# A minibinder against the strand edge of endoribonuclease YbeY

The surface that this binder covered on endoribonuclease YbeY, from the PVC group of bacteria, centred on a β-strand whose backbone was open to pairing. Beside it lay an aromatic patch, with an acidic, proline-containing loop at one end and helix-borne histidines at the other.

Target sequence: MKIQLHNPQTKHPLNLPAIQQLATWLGAHIQSLQQPWGEITLLLTDDSGITHYNQQYFAKNQPTDVISFRHDPIPGEPNQLTGDLIINIQRAHQEGTQRGDRDFELAFYIAHGFDHLNGATDETPQKRNAMHRREKKWLQQANELNLTTQLFQSEH

Starting binder, 65 residues: MRRRELTARNSKYARPIFARLLSRLIRRYRRRNGGRGPSPETIARLVALAREYAPTYRIIAWESR

The predicted pose of the binder on its target:
Amino acid sequence: MKIQLHNPQTKHPLNLPAIQQLATWLGAHIQSLQQPWGEITLLLTDDSGITHYNQQYFAKNQPTDVISFRHDPIPGEPNQLTGDLIINIQRAHQEGTQRGDRDFELAFYIAHGFDHLNGATDETPQKRNAMHRREKKWLQQANELNLTTQLFQSEH
Amino acid sequence: MRRRELTARNSKYARPIFARLLSRLIRRYRRRNGGRGPSPETIARLVALAREYAPTYRIIAWESR
């Protein structure tokens, strides 16, 4: 498995090594049930950037927290799953500040994205609750390893 | 709706799917060639591959809150 970060947003300084470490741990900890993970790309964007994707793929002209793309294998590659996580840093900062922990909010968006790539669905209240329970458990484990702190850089 | 299956058979998604597939093929080429970008001749071959693969290429997309 390979995690690649792309950070076009400039609104909030990020600790990219810390985000890389958390995402790598989450991907390794969340073992794919059907196929090994290939390459996963995290696009770290803002309200404007994620709205472009939401409009193009879901016909919604509004921001959201995360958009996940799981790609089928292509001929000539190992039978591995690849995907893209579109993460709204602006929303994570805003909601995380309101809830008292910006780093944990961002960590939650990343974990939620991986959960979907692994095949999780939230189409019923029971499935949504199950997703949140296991994601919370994963993040508690990551937090014990200090993987959910200092994802945002301190602002002066 | 929070989940969509994206294929080139739906004309709404044909161009976006092709673009994502081509981008993936270019990234694969760079990984296999020391990070070097493809020549114009290689790009033409990757475009042809994307056309060949697109009819069966599937993406599952999720919008999440």

All structures here were computed, and each verdict came from a prediction about the interface, not from a measured affinity.

In the starting model, the binder's second strand paired with the target backbone from Asp65 to Arg70. Its first strand and first helix covered the aromatic patch of target Tyr57, Phe58 and Phe69, while arginines along that helix met target Glu39, Glu77 and Asp84. Each round made replacements in the best binder so far, called the reference, and was judged against it.

## Round 1: Glu63 to Phe

Replacing Glu63 with Phe, in the second strand, was predicted to diminish binding. The glutamate had formed a salt bridge with target Lys60 and a hydrogen bond with target Thr64. Phenylalanine lay against target Phe58 and Lys60 but could make neither polar bond, which probably explains the loss. Glu63 stayed.

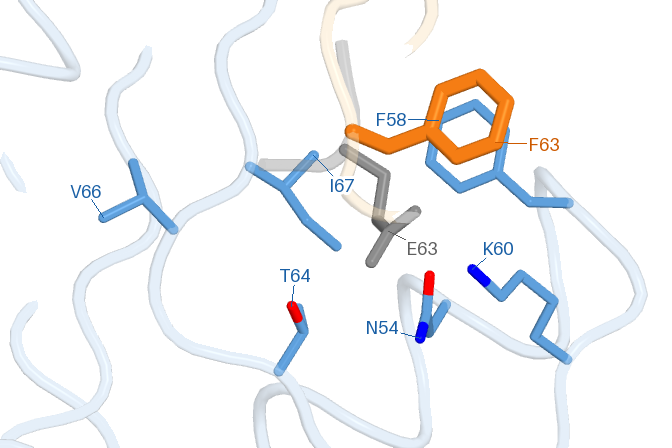
Glu63 to Phe, with the old side chain in gray, the new one in orange and target residues, including Phe58, Lys60 and Thr64, in blue. Throughout, dashed lines are the polar contacts of just the one model drawn; a bond that most other predictions lack is treated as absent in the text.

## Round 2: Ala54 to Ile

Ala54 to Ile, in the second helix, gave a predicted gain. Neither residue touched the target consistently, so the contacts do not explain it. The larger hydrophobic side chain may have improved packing within the binder. Ile54 entered the reference.

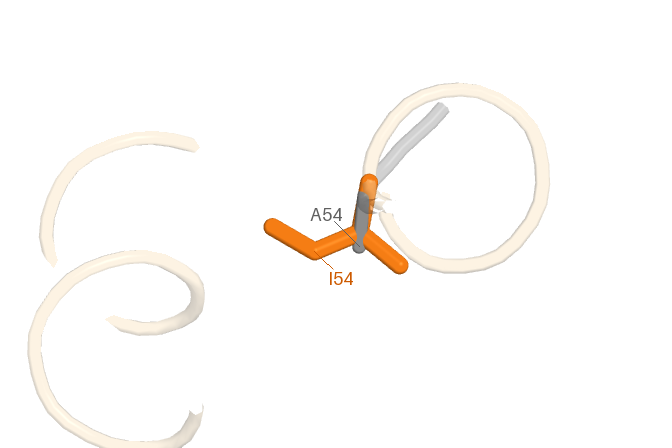
Ala54 to Ile, with no target residue near enough to be drawn.

## Round 3: Arg4 to Tyr, Arg27 to Tyr, Thr56 to Arg

With Arg4 to Tyr, Arg27 to Tyr and Thr56 to Arg, predicted affinity was much lower. In the first strand, Tyr4 still touched target Phe58 but lost the hydrogen bond to the backbone of target Tyr57. In the first helix, Tyr27 hydrogen-bonded to target Glu39, where arginine had made salt bridges with both Glu39 and Asp84. Loop position 56 only grazed target Asp72 either way. Losing either arginine could have been costly, and the set was discarded.

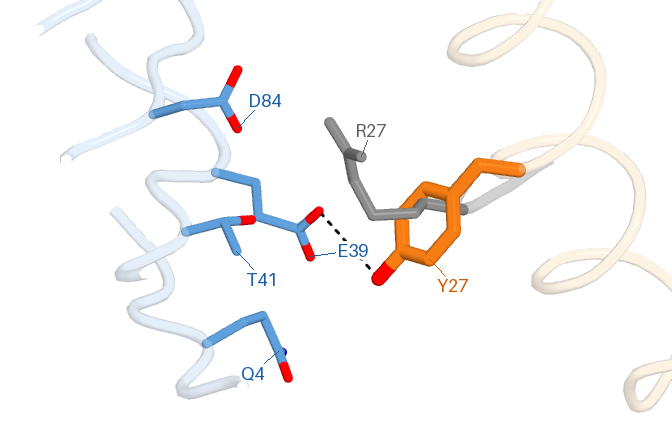
Arg27 to Tyr beside target Glu39, Thr41 and Asp84.

## Round 4: Tyr57 to Trp

Changing the binder's loop residue Tyr57 to Trp brought a predicted loss. Tyrosine had hydrogen-bonded to target His71 and rested against Ile74. Tryptophan gave up both interactions, though it still touched target His71 and bonded to the backbone of Asp72. Binder Arg24 also lost its salt bridge with target Glu77. The larger ring apparently fitted these surroundings less well, and the reference stood.

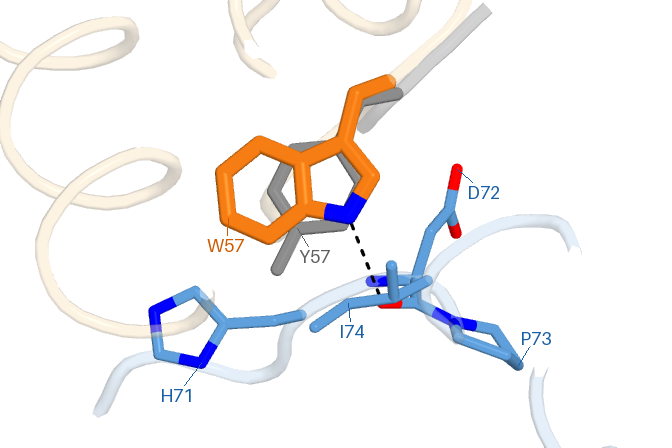
Binder Tyr57 to Trp beside target His71, Asp72, Pro73 and Ile74.

## Round 5: Tyr13 to Phe, Arg28 to Ala, Ile59 to Thr

The variant combining Tyr13 to Phe, Arg28 to Ala and Ile59 to Thr was predicted to bind far worse. In the first helix, Phe13 lacked the hydroxyl that had bonded to the backbone of target Tyr57, and Ala28 gave up a salt bridge with target Glu77. In the second strand, Thr59 stayed against target Phe69 and His71 and added a hydrogen bond to the latter. The helix losses may have dominated, but none was tested alone. Nothing was kept.

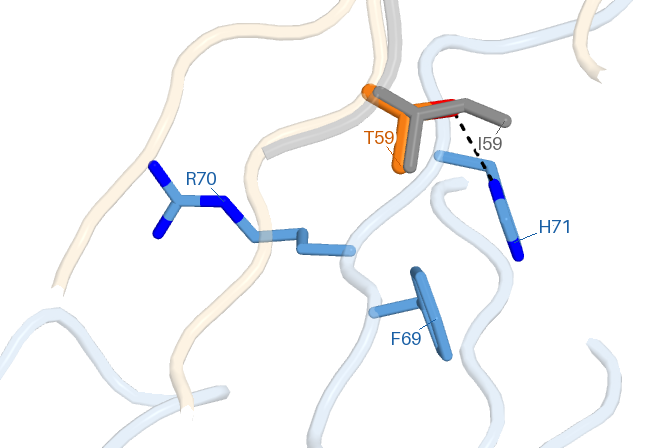
Ile59 to Thr beside target Phe69, Arg70 and His71.

## Round 6: Met1 to Lys, Arg2 to Leu, Arg31 to Glu

Together, Met1 to Lys, Arg2 to Leu and Arg31 to Glu were predicted to diminish binding. The amino terminus gained contacts, with Lys1 reaching target His112 and Asp122, and Leu2 settling on target Phe58. In the first helix, Glu31 engaged target Lys2 and Gln4, but put a negative charge beside target Glu39, the arginine's former partner. That repulsion may have outweighed the additions, and the variant was dropped.

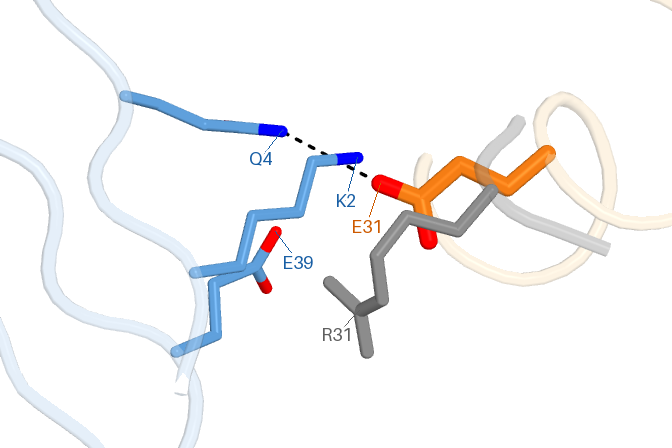
Arg31 to Glu beside target Lys2, Gln4 and Glu39.

## Round 7: Ser64 to Tyr

Predicted affinity was lower after Ser64 to Tyr, at the end of the second strand. The backbone bonds to target Thr64, Asp65 and Val66 survived, but serine's hydrogen bonds to target His112 and His116 gave way to ring packing against Asp65, Val66 and His112. A small hydroxyl side chain seemed to suit these histidines better, and Ser64 stayed.

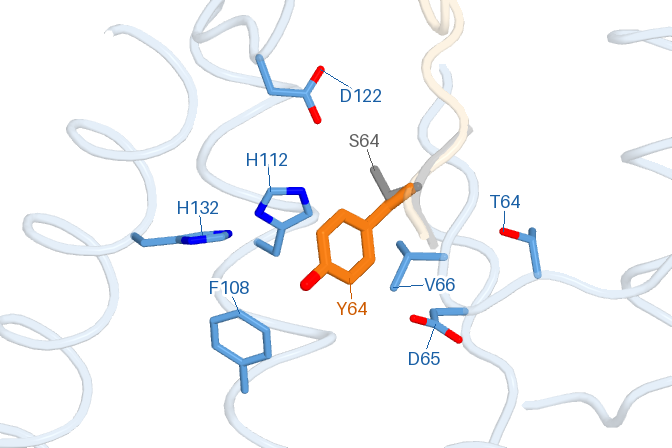
Ser64 to Tyr among target Thr64, Asp65, Val66 and His112.

## Round 8: Arg4 to Leu, Tyr57 to Gln, Ser64 to Arg

A large predicted loss followed Arg4 to Leu, Tyr57 to Gln and Ser64 to Arg. The original residues had hydrogen-bonded, respectively, to the target's Tyr57 backbone, its His71, and its His112 and His116. The variant could not be placed reliably on the target, so its contacts are unknown. Disturbing widely separated anchors at once may have been too much, and the reference was unchanged.

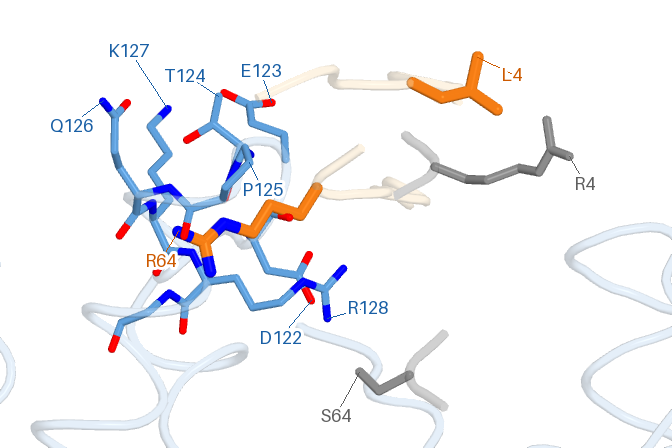
Ser64 to Arg and Arg4 to Leu, with the variant laid onto the reference's pose and target Asp122 through Asn129 drawn.

## Round 9: Lys12 to Thr, Pro16 to Val, Arg20 to Glu

Lys12 to Thr, Pro16 to Val and Arg20 to Glu, all in the first helix, were predicted to diminish binding sharply. Position 12 had hardly met the target, and Val16 preserved contact with target Gln56 and Tyr57. Glu20 left target Tyr57 and Phe69 for His71 and faced target Asp84 with a like charge in place of a salt bridge. This reversal was the likeliest cause, though it was not isolated. The set was rejected.

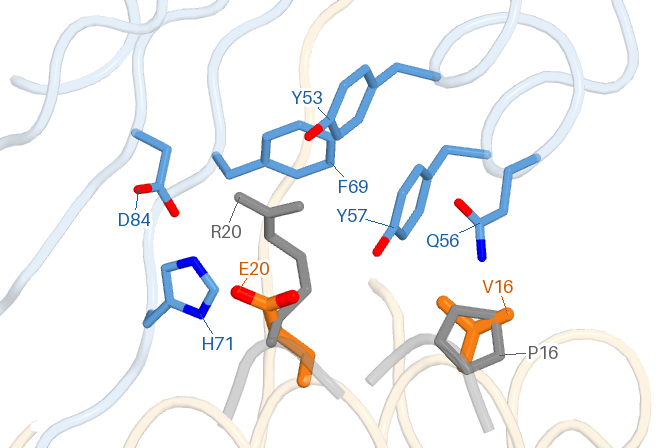
Arg20 to Glu and Pro16 to Val near target Gln56, Tyr57, Phe69, His71 and Asp84.

## Round 10: Arg24 to Gln, Tyr57 to Trp, Ile59 to Thr

Arg24 to Gln, Tyr57 to Trp and Ile59 to Thr were together predicted to boost binding. In the first helix, Gln24 exchanged arginine's links to target Asp72 and Glu77 for hydrogen bonds to Thr82 and Asp84 and contact with His71. Trp57 bonded to the target backbone at Asp72 and Pro73, while Thr59 bonded to target His71 and the backbone of Arg70.

Trp57 had been unfavorable alone, and Thr59 had belonged to a losing set. Their value may therefore have depended on their neighbors around target His71, although no single replacement can be credited. All three were carried forward.

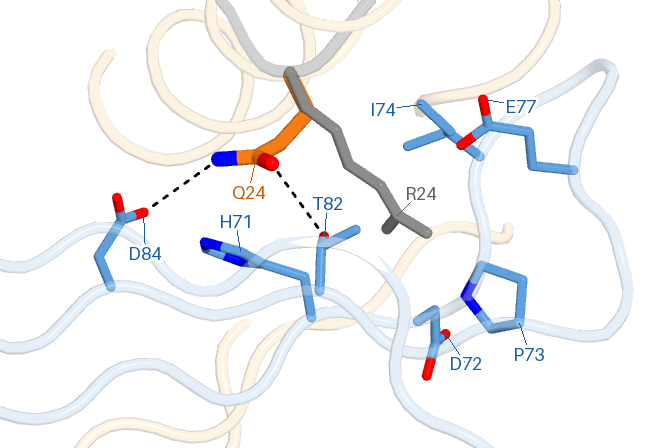
Arg24 to Gln among target His71, Ile74, Glu77, Thr82 and Asp84.

## Round 11: Pro16 to Ile, Arg20 to Met, Trp62 to Tyr

With Pro16 to Ile, Arg20 to Met and Trp62 to Tyr, the design was predicted to bind worse. Ile16 lost a backbone hydrogen bond to target Tyr57. Met20 preserved arginine's packing but not its polar bonds to target Tyr57 and Asp84. Tyr62 maintained strand pairing with target Ser68, yet lost contact with Arg70 and a hydrogen bond to His116. These effects could not be separated, and none of the replacements was kept.

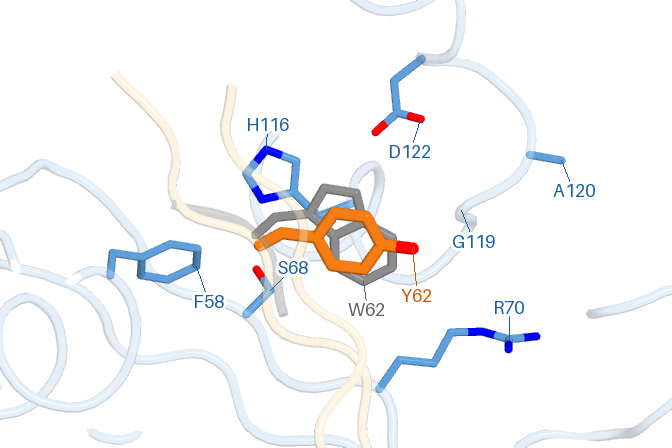
Trp62 to Tyr near target Ser68, Arg70 and His116.

## Round 12: Arg20 to Phe, Arg31 to Lys, Trp57 to His

Arg20 to Phe, Arg31 to Lys and Trp57 to His produced a predicted loss. Of arginine's partners, Phe20 retained only target His71. Lys31 paired with target Glu39 but no longer with Glu77, and sat near the like charge of target Lys2. His57 lost tryptophan's bonds to the target loop backbone. Each could have contributed, and the reference stood.

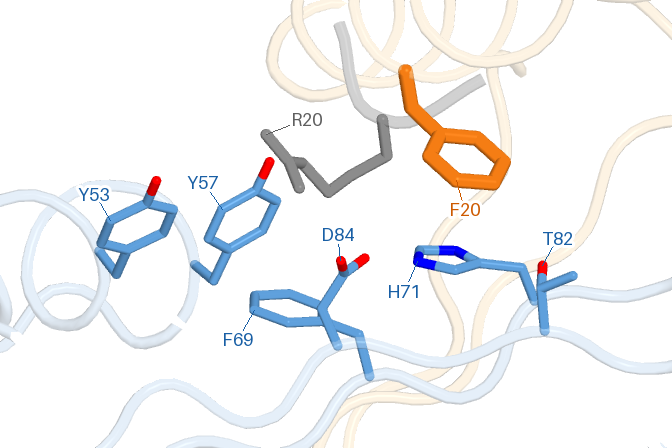
Arg20 to Phe near target Tyr57, Phe69, His71 and Asp84.

## Round 13: Arg20 to Leu

Arg20 to Leu left predicted affinity about the same. Leucine covered target Tyr57, Phe69 and His71 as arginine had, without the hydrogen bond to Tyr57 or the salt bridge with Asp84. This suggested that packing mattered more here than positive charge, perhaps because burying a charge costs about as much as its bonds return. Arg20 remained in the reference.

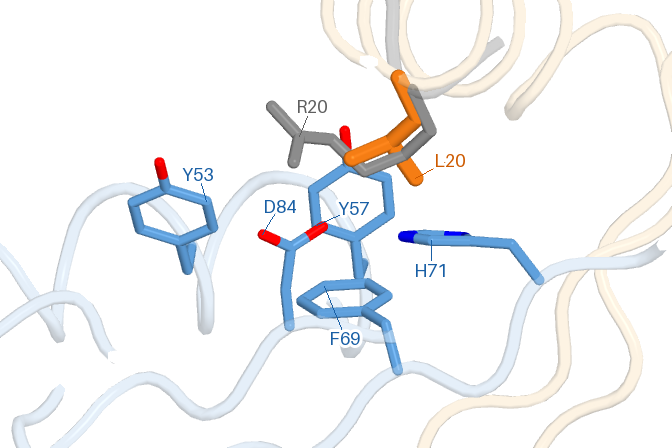
Arg20 to Leu near target Tyr57, Phe69, His71 and Asp84.

## Round 14: Arg20 to Ile, Trp57 to Tyr, Arg58 to Pro

Predicted affinity was far lower with Arg20 to Ile, Trp57 to Tyr and Arg58 to Pro. No dependable model of the complex emerged to explain why. Arg20 had covered the aromatic patch and Trp57 had held the target loop, while its neighbor Arg58 had engaged target Asp72 through both backbone and charge. Proline has neither an amide hydrogen nor a charge, making it a plausible culprit. The variant was discarded.

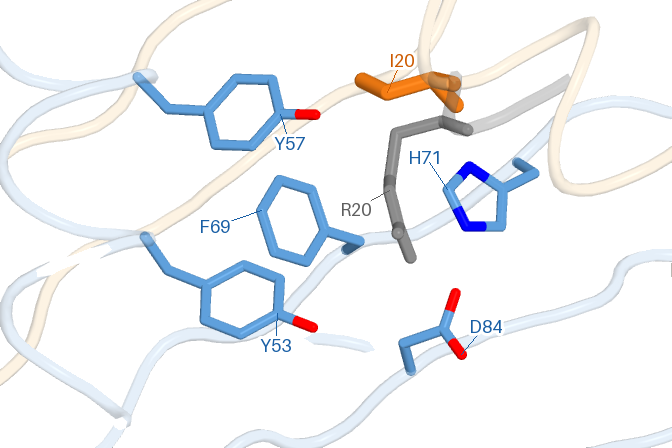
Arg20 to Ile, with target Tyr57, Phe69, His71 and Asp84 drawn.

## Round 15: Arg2 to Glu, Arg20 to Leu, Tyr53 to His

The design carrying Arg2 to Glu, Arg20 to Leu and Tyr53 to His was predicted to bind better. In the first strand, Glu2 stayed against target Phe58 and turned a like-charge encounter with target Lys60 into a salt bridge. Nearby, binder Arg4 regained its bond to the backbone of target Tyr57. Leu20 packed as in round 13, and His53, in the second helix, touched target Pro75 as tyrosine had.

Since Leu20 alone had been neutral, the new charge pair was the most evident explanation, though His53 may have helped. All three joined the reference.

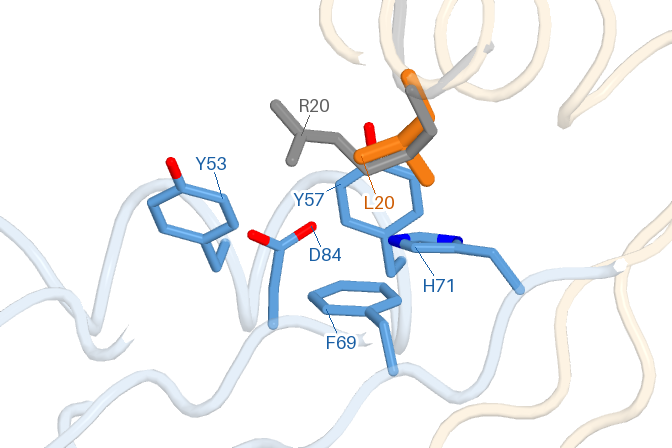
Arg20 to Leu beside target Tyr57, Phe69, His71 and Asp84.

## Round 16: Leu20 to Gln, Gln24 to Glu, Trp57 to His

Leu20 to Gln, Gln24 to Glu and Trp57 to His led to a large predicted loss. The variant's placement was too uncertain to yield contacts. Judging from the reference, Gln20 would have brought a polar group to the aromatic patch, Glu24 would have faced acidic target Asp84, and His57 might have fallen short of the target loop backbone. None was adopted.

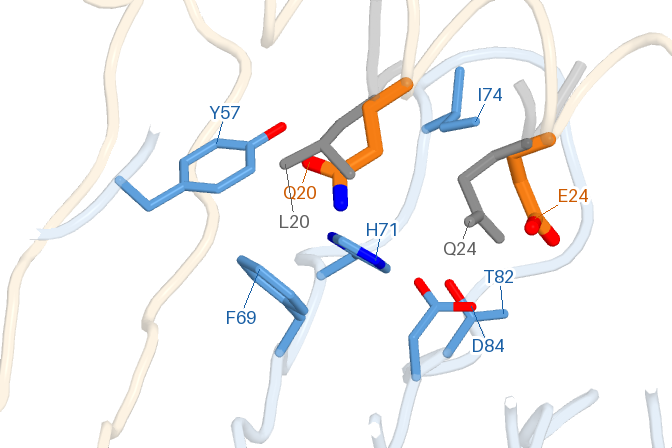
Gln24 to Glu and Leu20 to Gln, with target Phe69, His71, Ile74 and Asp84 drawn.

## Round 17: Glu2 to Leu, Arg4 to Phe, Arg32 to Asp

Glu2 to Leu, Arg4 to Phe and Arg32 to Asp were predicted to diminish binding greatly. Leu2 touched target Lys60 without a salt bridge, and Phe4 met target Phe58 without arginine's bonds to the backbone of Tyr57 and Phe58. In the first helix, Asp32 replaced attraction to target Glu77 with a like charge. Nonpolar contact apparently could not offset these losses, and the reference stood.

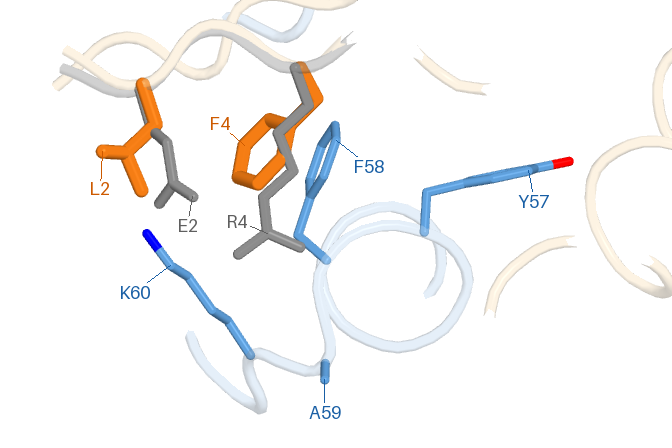
Arg4 to Phe and Glu2 to Leu near target Tyr57, Phe58 and Lys60.

## The resulting design

The best design came from round 15 and was predicted to bind far better than the start. It carried Arg2 to Glu, Arg20 to Leu, Arg24 to Gln, Tyr53 to His, Ala54 to Ile, Tyr57 to Trp and Ile59 to Thr.

Final sequence: MERRELTARNSKYARPIFALLLSQLIRRYRRRNGGRGPSPETIARLVALAREHIPTWRTIAWESR

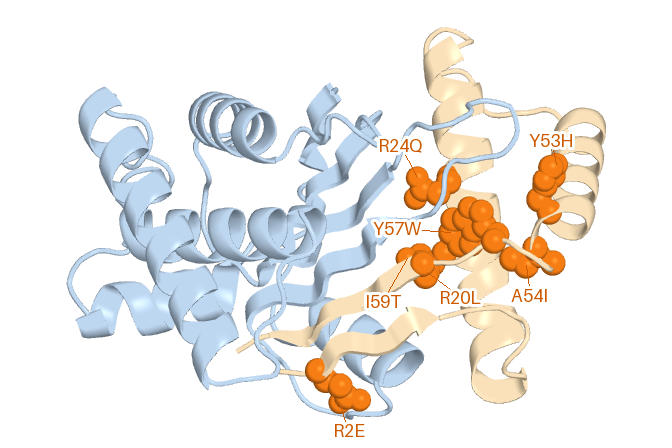
The whole final complex, with the target in pale blue, the binder in pale orange and side chains that differ from the start as orange spheres.

## What this surface asks of a binder

The predictions favored backbone pairing along binder positions 58 to 64. Single replacements supported glutamate at 63, facing target Lys60, and a small serine at 64, near target His112. Arginine at 58 and tryptophan at 62 had support only from grouped replacements.

Around target His71, the favored arrangement was binder Gln24, Trp57 and Thr59 together, each able both to pack and to donate a hydrogen bond. Binder position 20 accepted leucine or arginine across the aromatic patch, and isoleucine was preferred to alanine at 54, away from direct contact.

Elsewhere, the favored designs matched charge locally, with an acid at binder position 2 for target Lys60 and arginines at 27, 28, 31 and 32 for target Glu39, Glu77 and Asp84. Binder Arg4 held the backbone beside the aromatic patch. The predictions disfavored sets that put acids opposite the acidic surface or proline at 58, and generally disfavored trading well-placed polar bonds for nonpolar bulk.